# Nanobody design against ribosomal silencing factor RsfS

The target was ribosomal silencing factor RsfS from Gammaproteobacteria.

Target sequence: MNSKNIELSLVNELDNSKAHDVVTINVSKITSEMMSMIIATGNSTRHVRSVSMAITEFAKNQDIKVIGIEGQNSGEWVLIDLGDTVVHVMLSETRKLYDLEKLWSQPKSAS

Starting nanobody, numbered sequentially along the chain: QVQLVESGGGSVQAGGSLRLSCVASGDISFLLSMGWFRQAPGKEREGVAALRVVFGSTYYADSVKGRFTVSLDNAKNTVYLQMNSLKPEDTALYYCAASNRIFRNILSAEKYSYWGQGTQVTVSA

This is the structural model for those sequences.
Amino acid sequence: MNSKNIELSLVNELDNSKAHDVVTINVSKITSEMMSMIIATGNSTRHVRSVSMAITEFAKNQDIKVIGIEGQNSGEWVLIDLGDTVVHVMLSETRKLYDLEKLWSQPKSAS
Amino acid sequence: QVQLVESGGGSVQAGGSLRLSCVASGDISFLLSMGWFRQAPGKEREGVAALRVVFGSTYYADSVKGRFTVSLDNAKNTVYLQMNSLKPEDTALYYCAASNRIFRNILSAEKYSYWGQGTQVTVSA
Repeated sequence: MNSKNIELSLVNELDNSKAHDVVTINVSKITSEMMSMIIATGNSTRHVRSVSMAITEFAKNQDIKVIGIEGQNSGEWVLIDLGDTVVHVMLSETRKLYDLEKLWSQPKSAS
Repeated sequence: QVQLVESGGGSVQAGGSLRLSCVASGDISFLLSMGWFRQAPGKEREGVAALRVVFGSTYYADSVKGRFTVSLDNAKNTVYLQMNSLKPEDTALYYCAASNRIFRNILSAEKYSYWGQGTQVTVSA
């Protein structure tokens, strides 16, 4: 399954899990480690964990290697590294605080 | 802008210990990765230890695993490097570095945008 088809399938699975404000960002011009980042919001720490588990199981069922998972215990922000795509599932307030969309839209600091 | 100021370097005999500190100041609320790098004379800068700020996960070069510990004190905006069982080959200028992004290879120097001036560690035989 190519990178674009994986992105679309992940967005569908996020929607099926009732995550909201799902955004896909092309980061390939900023880093060579991945092509895209998907950011989604969960309603509670329990919901964020549930969505994250669903994404992880979906990836495994599609033979997509899960390179790493961070933050699952707290449920405030879970990072799921799938290689070419990295998925972020976050509480609304945590997503607003870190504003990954802005951070990854900017070139690397020259300072 | 972000300022990083290292301290705690010095001279110690092999087998000894040192604790390095790196105080971060400025626009630091968005820093997501912090770490320690070192450079010995005539050698390339290499990653030593790093952590992902939000998640607390830590990463170490193979040459220092089991001997060095990186940690973060959020209240003091300070990253520490506890160096135990020091060896002469640990002699280097040690730099603190930070990034507002999370990368898979967190020990790669080119991923970091903010750098301290360095603190010298010298380990005598």

All structures, and all gains, losses and neutral effects reported here, are computational estimates rather than measurements.

1. R52K+R101F. In the starting design, Arg52 (CDR2) formed a salt bridge with target Glu70, while Arg101 (CDR3) hydrogen-bonded to the backbone of target Leu103 and Gln106 and lay against Trp104. The variant was predicted to bind better and became the template, the best design so far. Lys52 kept the salt bridge, and Phe101 packed against target Leu103 and Trp104. An aromatic ring plausibly suits these hydrophobic helix residues, although either mutation could have supplied the gain.

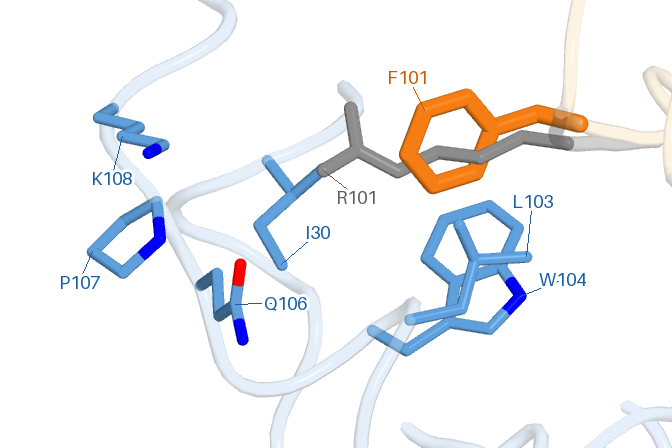
R101F near target Leu103, Trp104 and Gln106, with the old side chain in gray, the new one in orange and target residues in blue. In every panel, a dashed line is a polar contact in that particular model; the text counts only contacts that most of the models share.

2. F30W+R104K. Phe30 (CDR1) rested on target Leu97 and Tyr98. Arg104 (CDR3) formed a salt bridge with target Asp81, hydrogen-bonded to Glu33 and Gly83, and lay along Ile67. This variant ranked far lower, and no reliable binding mode emerged. Lysine keeps the charge but lacks arginine's flat, branched set of hydrogen-bond donors, which may explain the loss.

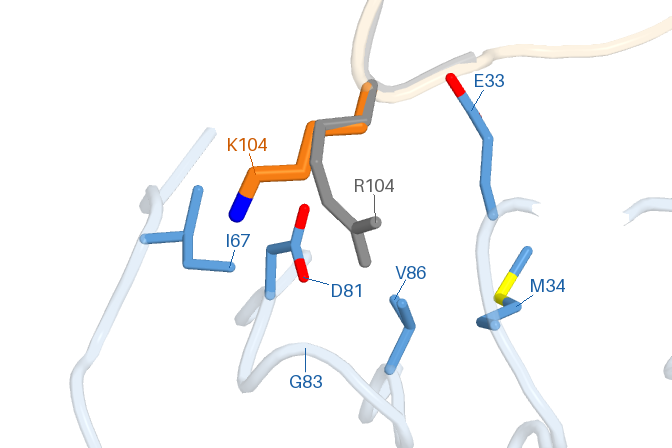
R104K, laid onto the earlier design's pose, near target Glu33, Asp81 and Gly83.

3. F101M+R104L. Phe101 lay on target Leu103 and Trp104, and Arg104 held the polar site around target Asp81. The pair was predicted to be severely damaging, and the nanobody could not be placed with confidence. Leucine offers neither a charge nor side-chain hydrogen bonds, though losing the ring at position 101 may also have mattered.

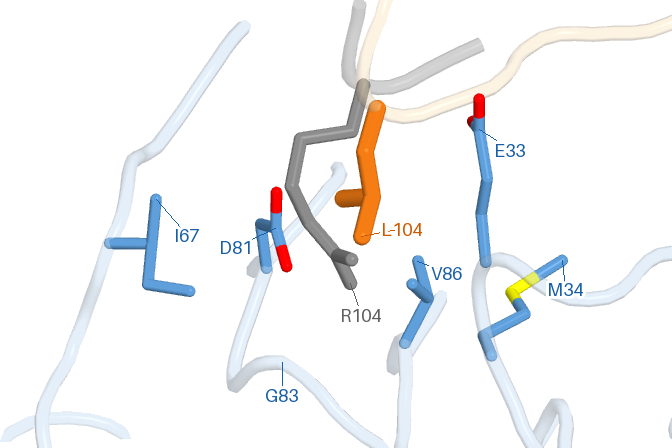
R104L near target Glu33, Ile67, Asp81 and Gly83.

4. S29L+V53P. Neither Ser29 (CDR1) nor Val53 (CDR2) had a consistent contact with the target. The variant was expected to be a stronger binder and became the template. Leu29 only grazed target Leu97 and Tyr98, and Pro53 made no lasting contact, so the contacts explain little. A little extra hydrophobic cover or a stiffer CDR2 might have helped.

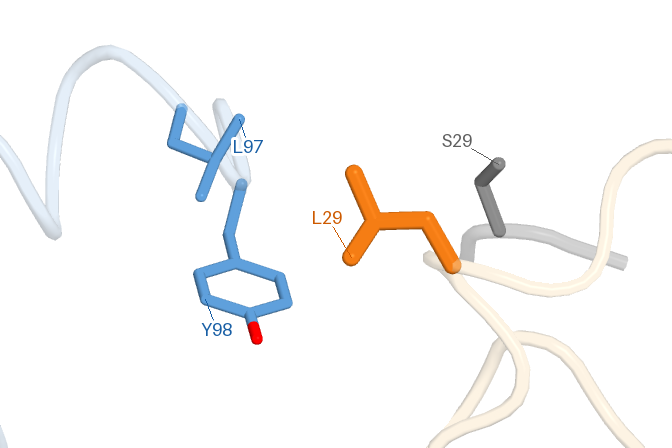
S29L beside target Leu97 and Tyr98.

5. Y59F+F101L+F103D. Tyr59 (CDR2) hydrogen-bonded to target Glu70, Phe101 contacted target Leu103 and Trp104, and Phe103 (CDR3) brushed target Glu33. These mutations were predicted to destabilize the complex greatly. Phe59 lacked the hydrogen-bonding hydroxyl, and Leu101 retained only Trp104. Asp103 bonded to target Thr31 but put a negative charge beside Glu33, and the backbone hydrogen bonds from nanobody Arg104 and Asn105 to Glu33 disappeared. Charge repulsion probably added to the other losses.

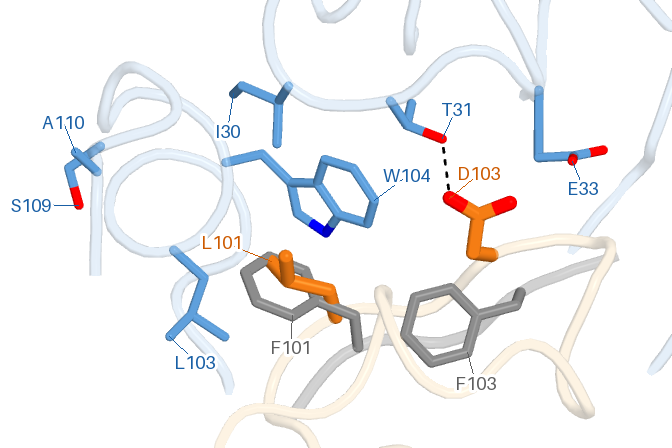
F101L+F103D near target Thr31, Glu33, Leu103 and Trp104.

6. F30W+L31I+I102V. Phe30 packed against target Tyr98, Leu31 (CDR1) had no regular partner, and Ile102 (CDR3) covered target Trp77 and Leu79. The variant was predicted to bind much worse. Trp30 met the target helix only lightly, Ile31 made no stable contact, and Val102 reached Leu79 but not Trp77. Nanobody Asn105 also lost its backbone bond to Glu33. Valine may be too short for this hydrophobic patch, but its effect was not isolated.

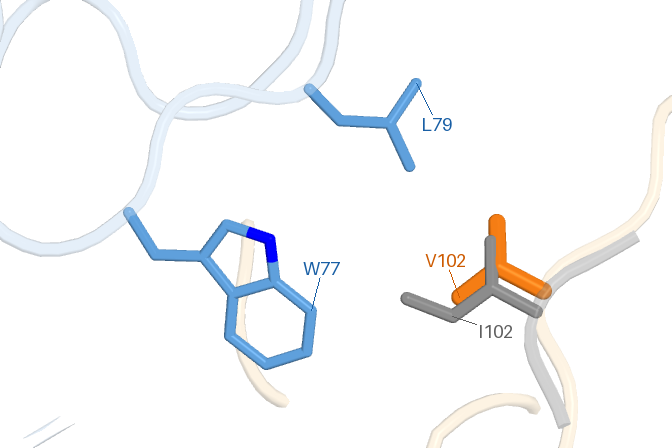
I102V over target Trp77 and Leu79.

7. F30W+I106M+K111N. Phe30 sat on target Tyr98. In CDR3, Ile106 had no persistent contact and Lys111 leaned on target Glu33. The combination was predicted to be advantageous and became the template. Trp30 packed against target Tyr98 and Leu103 and hydrogen-bonded to the Tyr98 backbone, which phenylalanine's ring cannot do. Met106 made no steady contact, and Asn111 only skimmed Glu33. Nanobody Leu29, Leu32 and Asn100 gained contacts along the target helix, while Phe101 left Leu103. The indole is a plausible source of the gain, but variants 2 and 6 suggest that any benefit depended on the accompanying mutations.

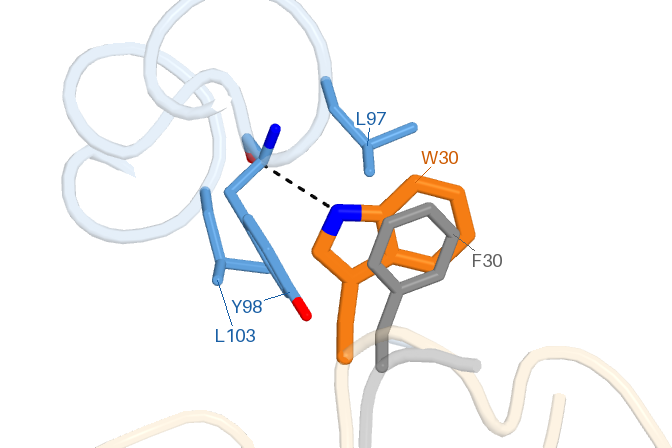
F30W beside target Leu97, Tyr98 and Leu103.

8. I102L+F103V. Ile102 lay over target Trp77 and Leu79, and Phe103 over target Thr31 and Glu33. A much weaker binder was expected from this pair. Leu102 kept both partners, but Val103 hardly reached Glu33, and nanobody Leu32 and Asn100 lost contacts with target Trp104. Removing the large ring at position 103 may have loosened CDR3, as might the altered branching at 102.

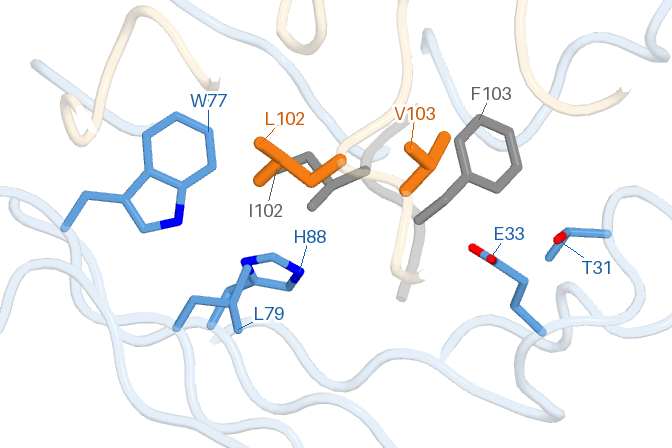
I102L+F103V near target Thr31, Glu33, Trp77 and Leu79.

9. F55L+F103Y. Phe55 (CDR2) spanned target Glu70, Gly71, Trp77 and Leu79, and Phe103 contacted target Thr31 and Glu33. The variant ranked lower than the template. Tyr103 preserved its contacts, whereas Leu55 held Trp77 and Leu79 but no longer reached Glu70 or Gly71. Reduced coverage of the target's strands was the likelier cause, although a cost from the new hydroxyl could not be excluded.

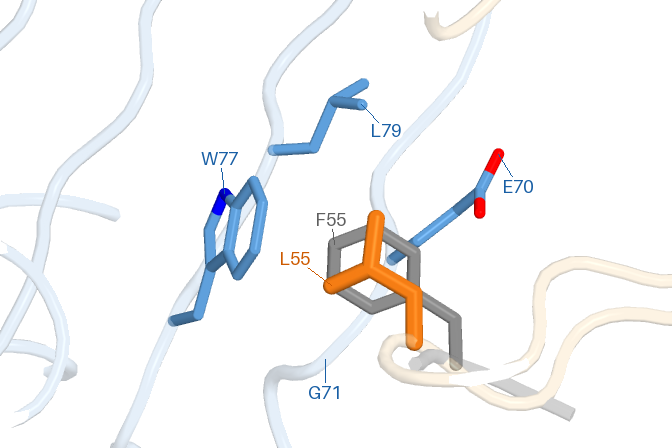
F55L near target Glu70, Gly71, Trp77 and Leu79.

10. N100S+F101I. Asn100 (CDR3) touched target Leu103 and made a backbone hydrogen bond to Trp104. In this template, Phe101 filled a largely hydrophobic site lined by target Val27, Ile30, Thr31, Met34, Met37 and Trp104. The mutations were predicted to destabilize the complex. Ser100 kept asparagine's interactions, but Ile101 contacted only Ile30. The smaller, branched side chain probably left much of the site unfilled.

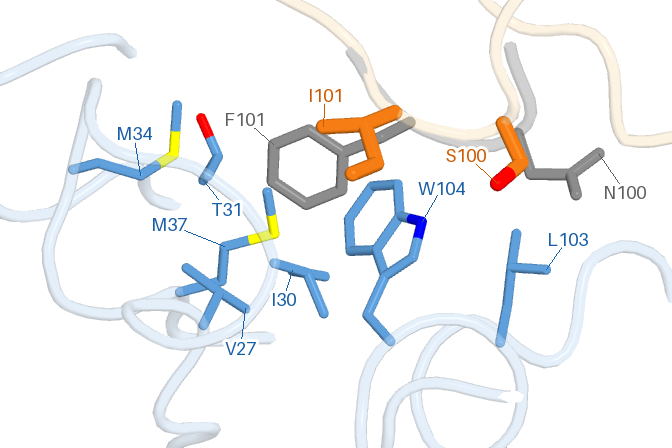
F101I+N100S near target Val27, Ile30, Met34, Met37, Leu103 and Trp104.

11. L29I+F55N. Leu29 packed against target Leu97 and Tyr98, and Phe55 covered the patch around target Trp77 and Leu79. Predicted binding was far worse, with no dependable pose for the complex. A small polar amide is a poor match for that patch, which may be why this variant fared worse than the one carrying Leu55. Ile29 could also have contributed.

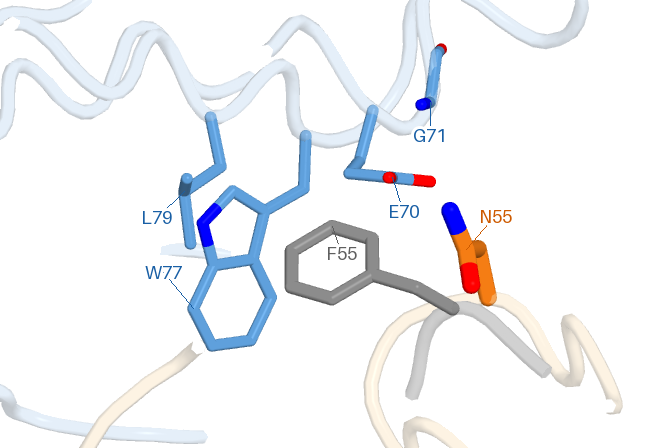
F55N near target Glu70, Gly71, Trp77 and Leu79.

12. L29K+F101V+F103Y. Leu29 rested on target Leu97 and Tyr98, Phe101 occupied the site between target Val27 and Trp104, and Phe103 lay on target Thr31 and Glu33. Together the mutations were predicted to be highly damaging. Lys29 made only glancing contact, Val101 kept only Trp104, and Tyr103 only Glu33. Nanobody Trp30 lost both its hydrogen bond and its contact with Leu103. Hydrophobic packing appeared to weaken in CDR1 and CDR3 at once.

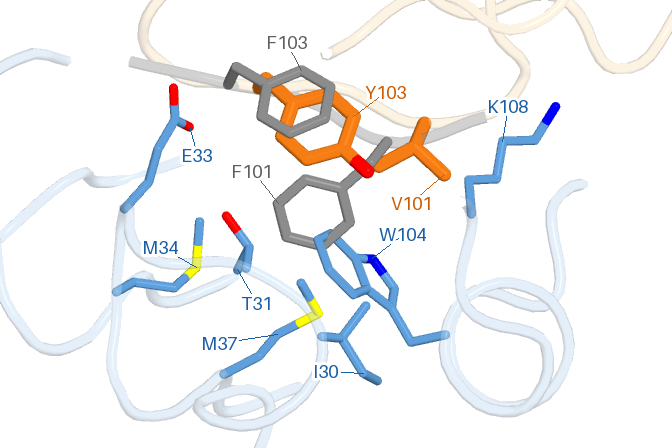
F101V+F103Y near target Ile30, Thr31, Glu33, Met34 and Trp104.

13. S57G+R104P. Ser57 (CDR2) hydrogen-bonded to target Glu70, and Arg104 engaged target Glu33, Ile67, Asp81 and Gly83. The variant was expected to be a far weaker binder. Gly57 lost its contact, Pro104 touched only Ile67, and the nanobody shifted on the target, disturbing CDR1. Proline has neither a positive charge nor a backbone NH, so the pair probably removed polar anchors from both loops.

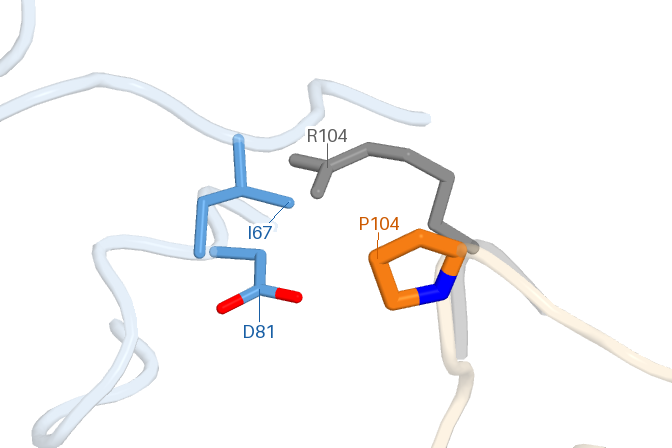
R104P near target Ile67 and Asp81, with the old binder laid onto the new pose.

14. V54L+R104H. Val54 (CDR2) packed against target Trp77 and Tyr98, and Arg104 paired with target Asp81 while bonding to Glu33 and Gly83. This variant was predicted to bind worse. Leu54 kept its partners, though nanobody Ile102 lost Trp77. His104 preserved the bonds to Glu33 and Gly83 but replaced the salt bridge with a hydrogen bond to Asp81. Retaining that network may explain why the drop was milder than in the earlier variants lacking Arg104.

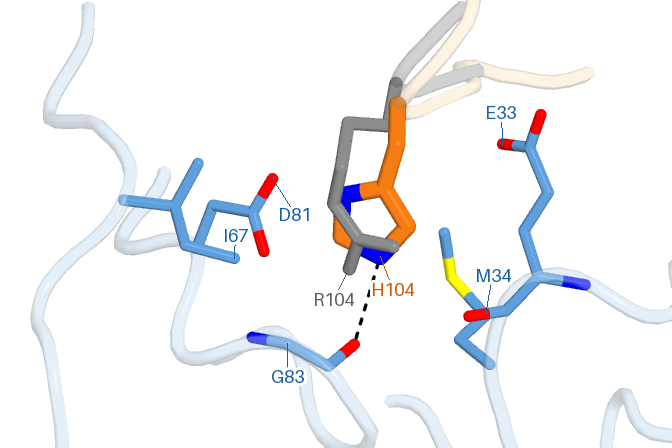
R104H near target Glu33, Met34, Asp81 and Gly83.

15. L32Q+Y59R. Leu32 (CDR1) contacted target Tyr98 and Trp104, and Tyr59 hydrogen-bonded to target Glu70. The pair was predicted to be damaging. Gln32 merely brushed Trp77 and Tyr98, and Arg59 found no stable partner despite a charge complementary to Glu70. Nanobody Leu29 came off the helix and Trp30 lost its hydrogen bond, suggesting that a polar residue at 32 unsettled CDR1 on this aromatic surface.

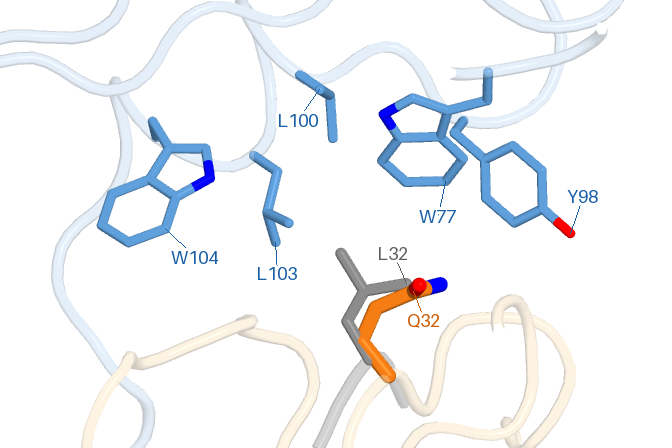
L32Q near target Trp77, Tyr98 and Trp104.

16. R104W+Y114W. Arg104 made its salt bridge to target Asp81 and its hydrogen bonds to Glu33 and Gly83, while Tyr114 (CDR3) just reached target Ser111. The variant ranked far below the template. The new tryptophan at 104 packed against Glu33 and Ile67 and kept its main-chain bond to Glu33, but lost the salt bridge and the bonds to the backbone of Glu33 and Gly83. Trp114 had no consistent contact. Bulk apparently could not replace arginine's polar interactions.

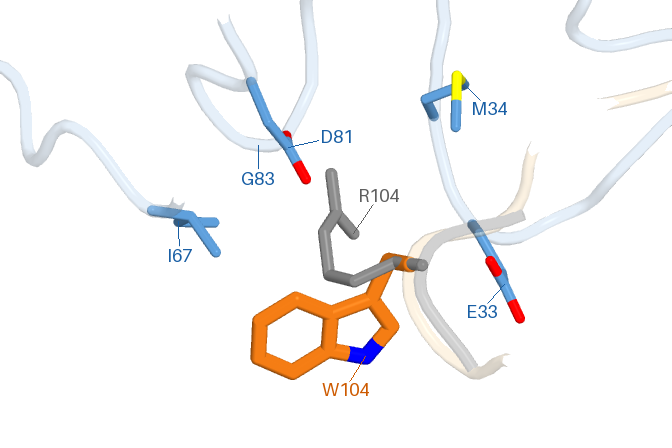
R104W near target Glu33, Ile67, Asp81 and Gly83.

The best design overall was variant 7, which carried S29L+F30W+R52K+V53P+R101F+I106M+K111N. It ranked far higher than the starting nanobody, and its interface was predicted with confidence.

Final sequence: QVQLVESGGGSVQAGGSLRLSCVASGDILWLLSMGWFRQAPGKEREGVAALKPVFGSTYYADSVKGRFTVSLDNAKNTVYLQMNSLKPEDTALYYCAASNFIFRNMLSAENYSYWGQGTQVTVSA

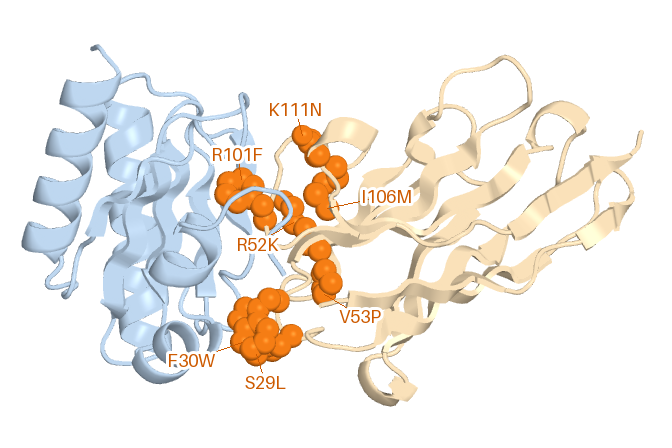
The whole final complex, with the target in pale blue, the nanobody in pale orange and side chains that differ from the start as orange spheres.

Against RsfS, the predictions favored broad hydrophobic coverage held in place by polar anchors. In CDR1, Leu29, Trp30 and Leu32 covered the target helix around Tyr98, with the indole also bonding to its backbone. Val54, Phe55 and Ile102 covered the patch around target Trp77. Phenylalanine was preferred at nanobody position 101, in the site between target Met34 and Trp104, and at 103, against target Thr31 and Glu33. The polar anchors were Lys52, Ser57 and Tyr59 around target Glu70, the CDR3 backbone at target Glu33 and Trp104, and Arg104 at target Asp81. Every variant that replaced Arg104 ranked lower, even with lysine.

The predictions argued against smaller side chains at nanobody positions 55 and 101 to 103, polar or charged ones at 29, 32 and 55, an acid at 103 beside target Glu33, and loss of the hydroxyls facing Glu70. Because every variant combined mutations, these preferences remain inferences, best supported where they recurred, as for Phe101 and Arg104.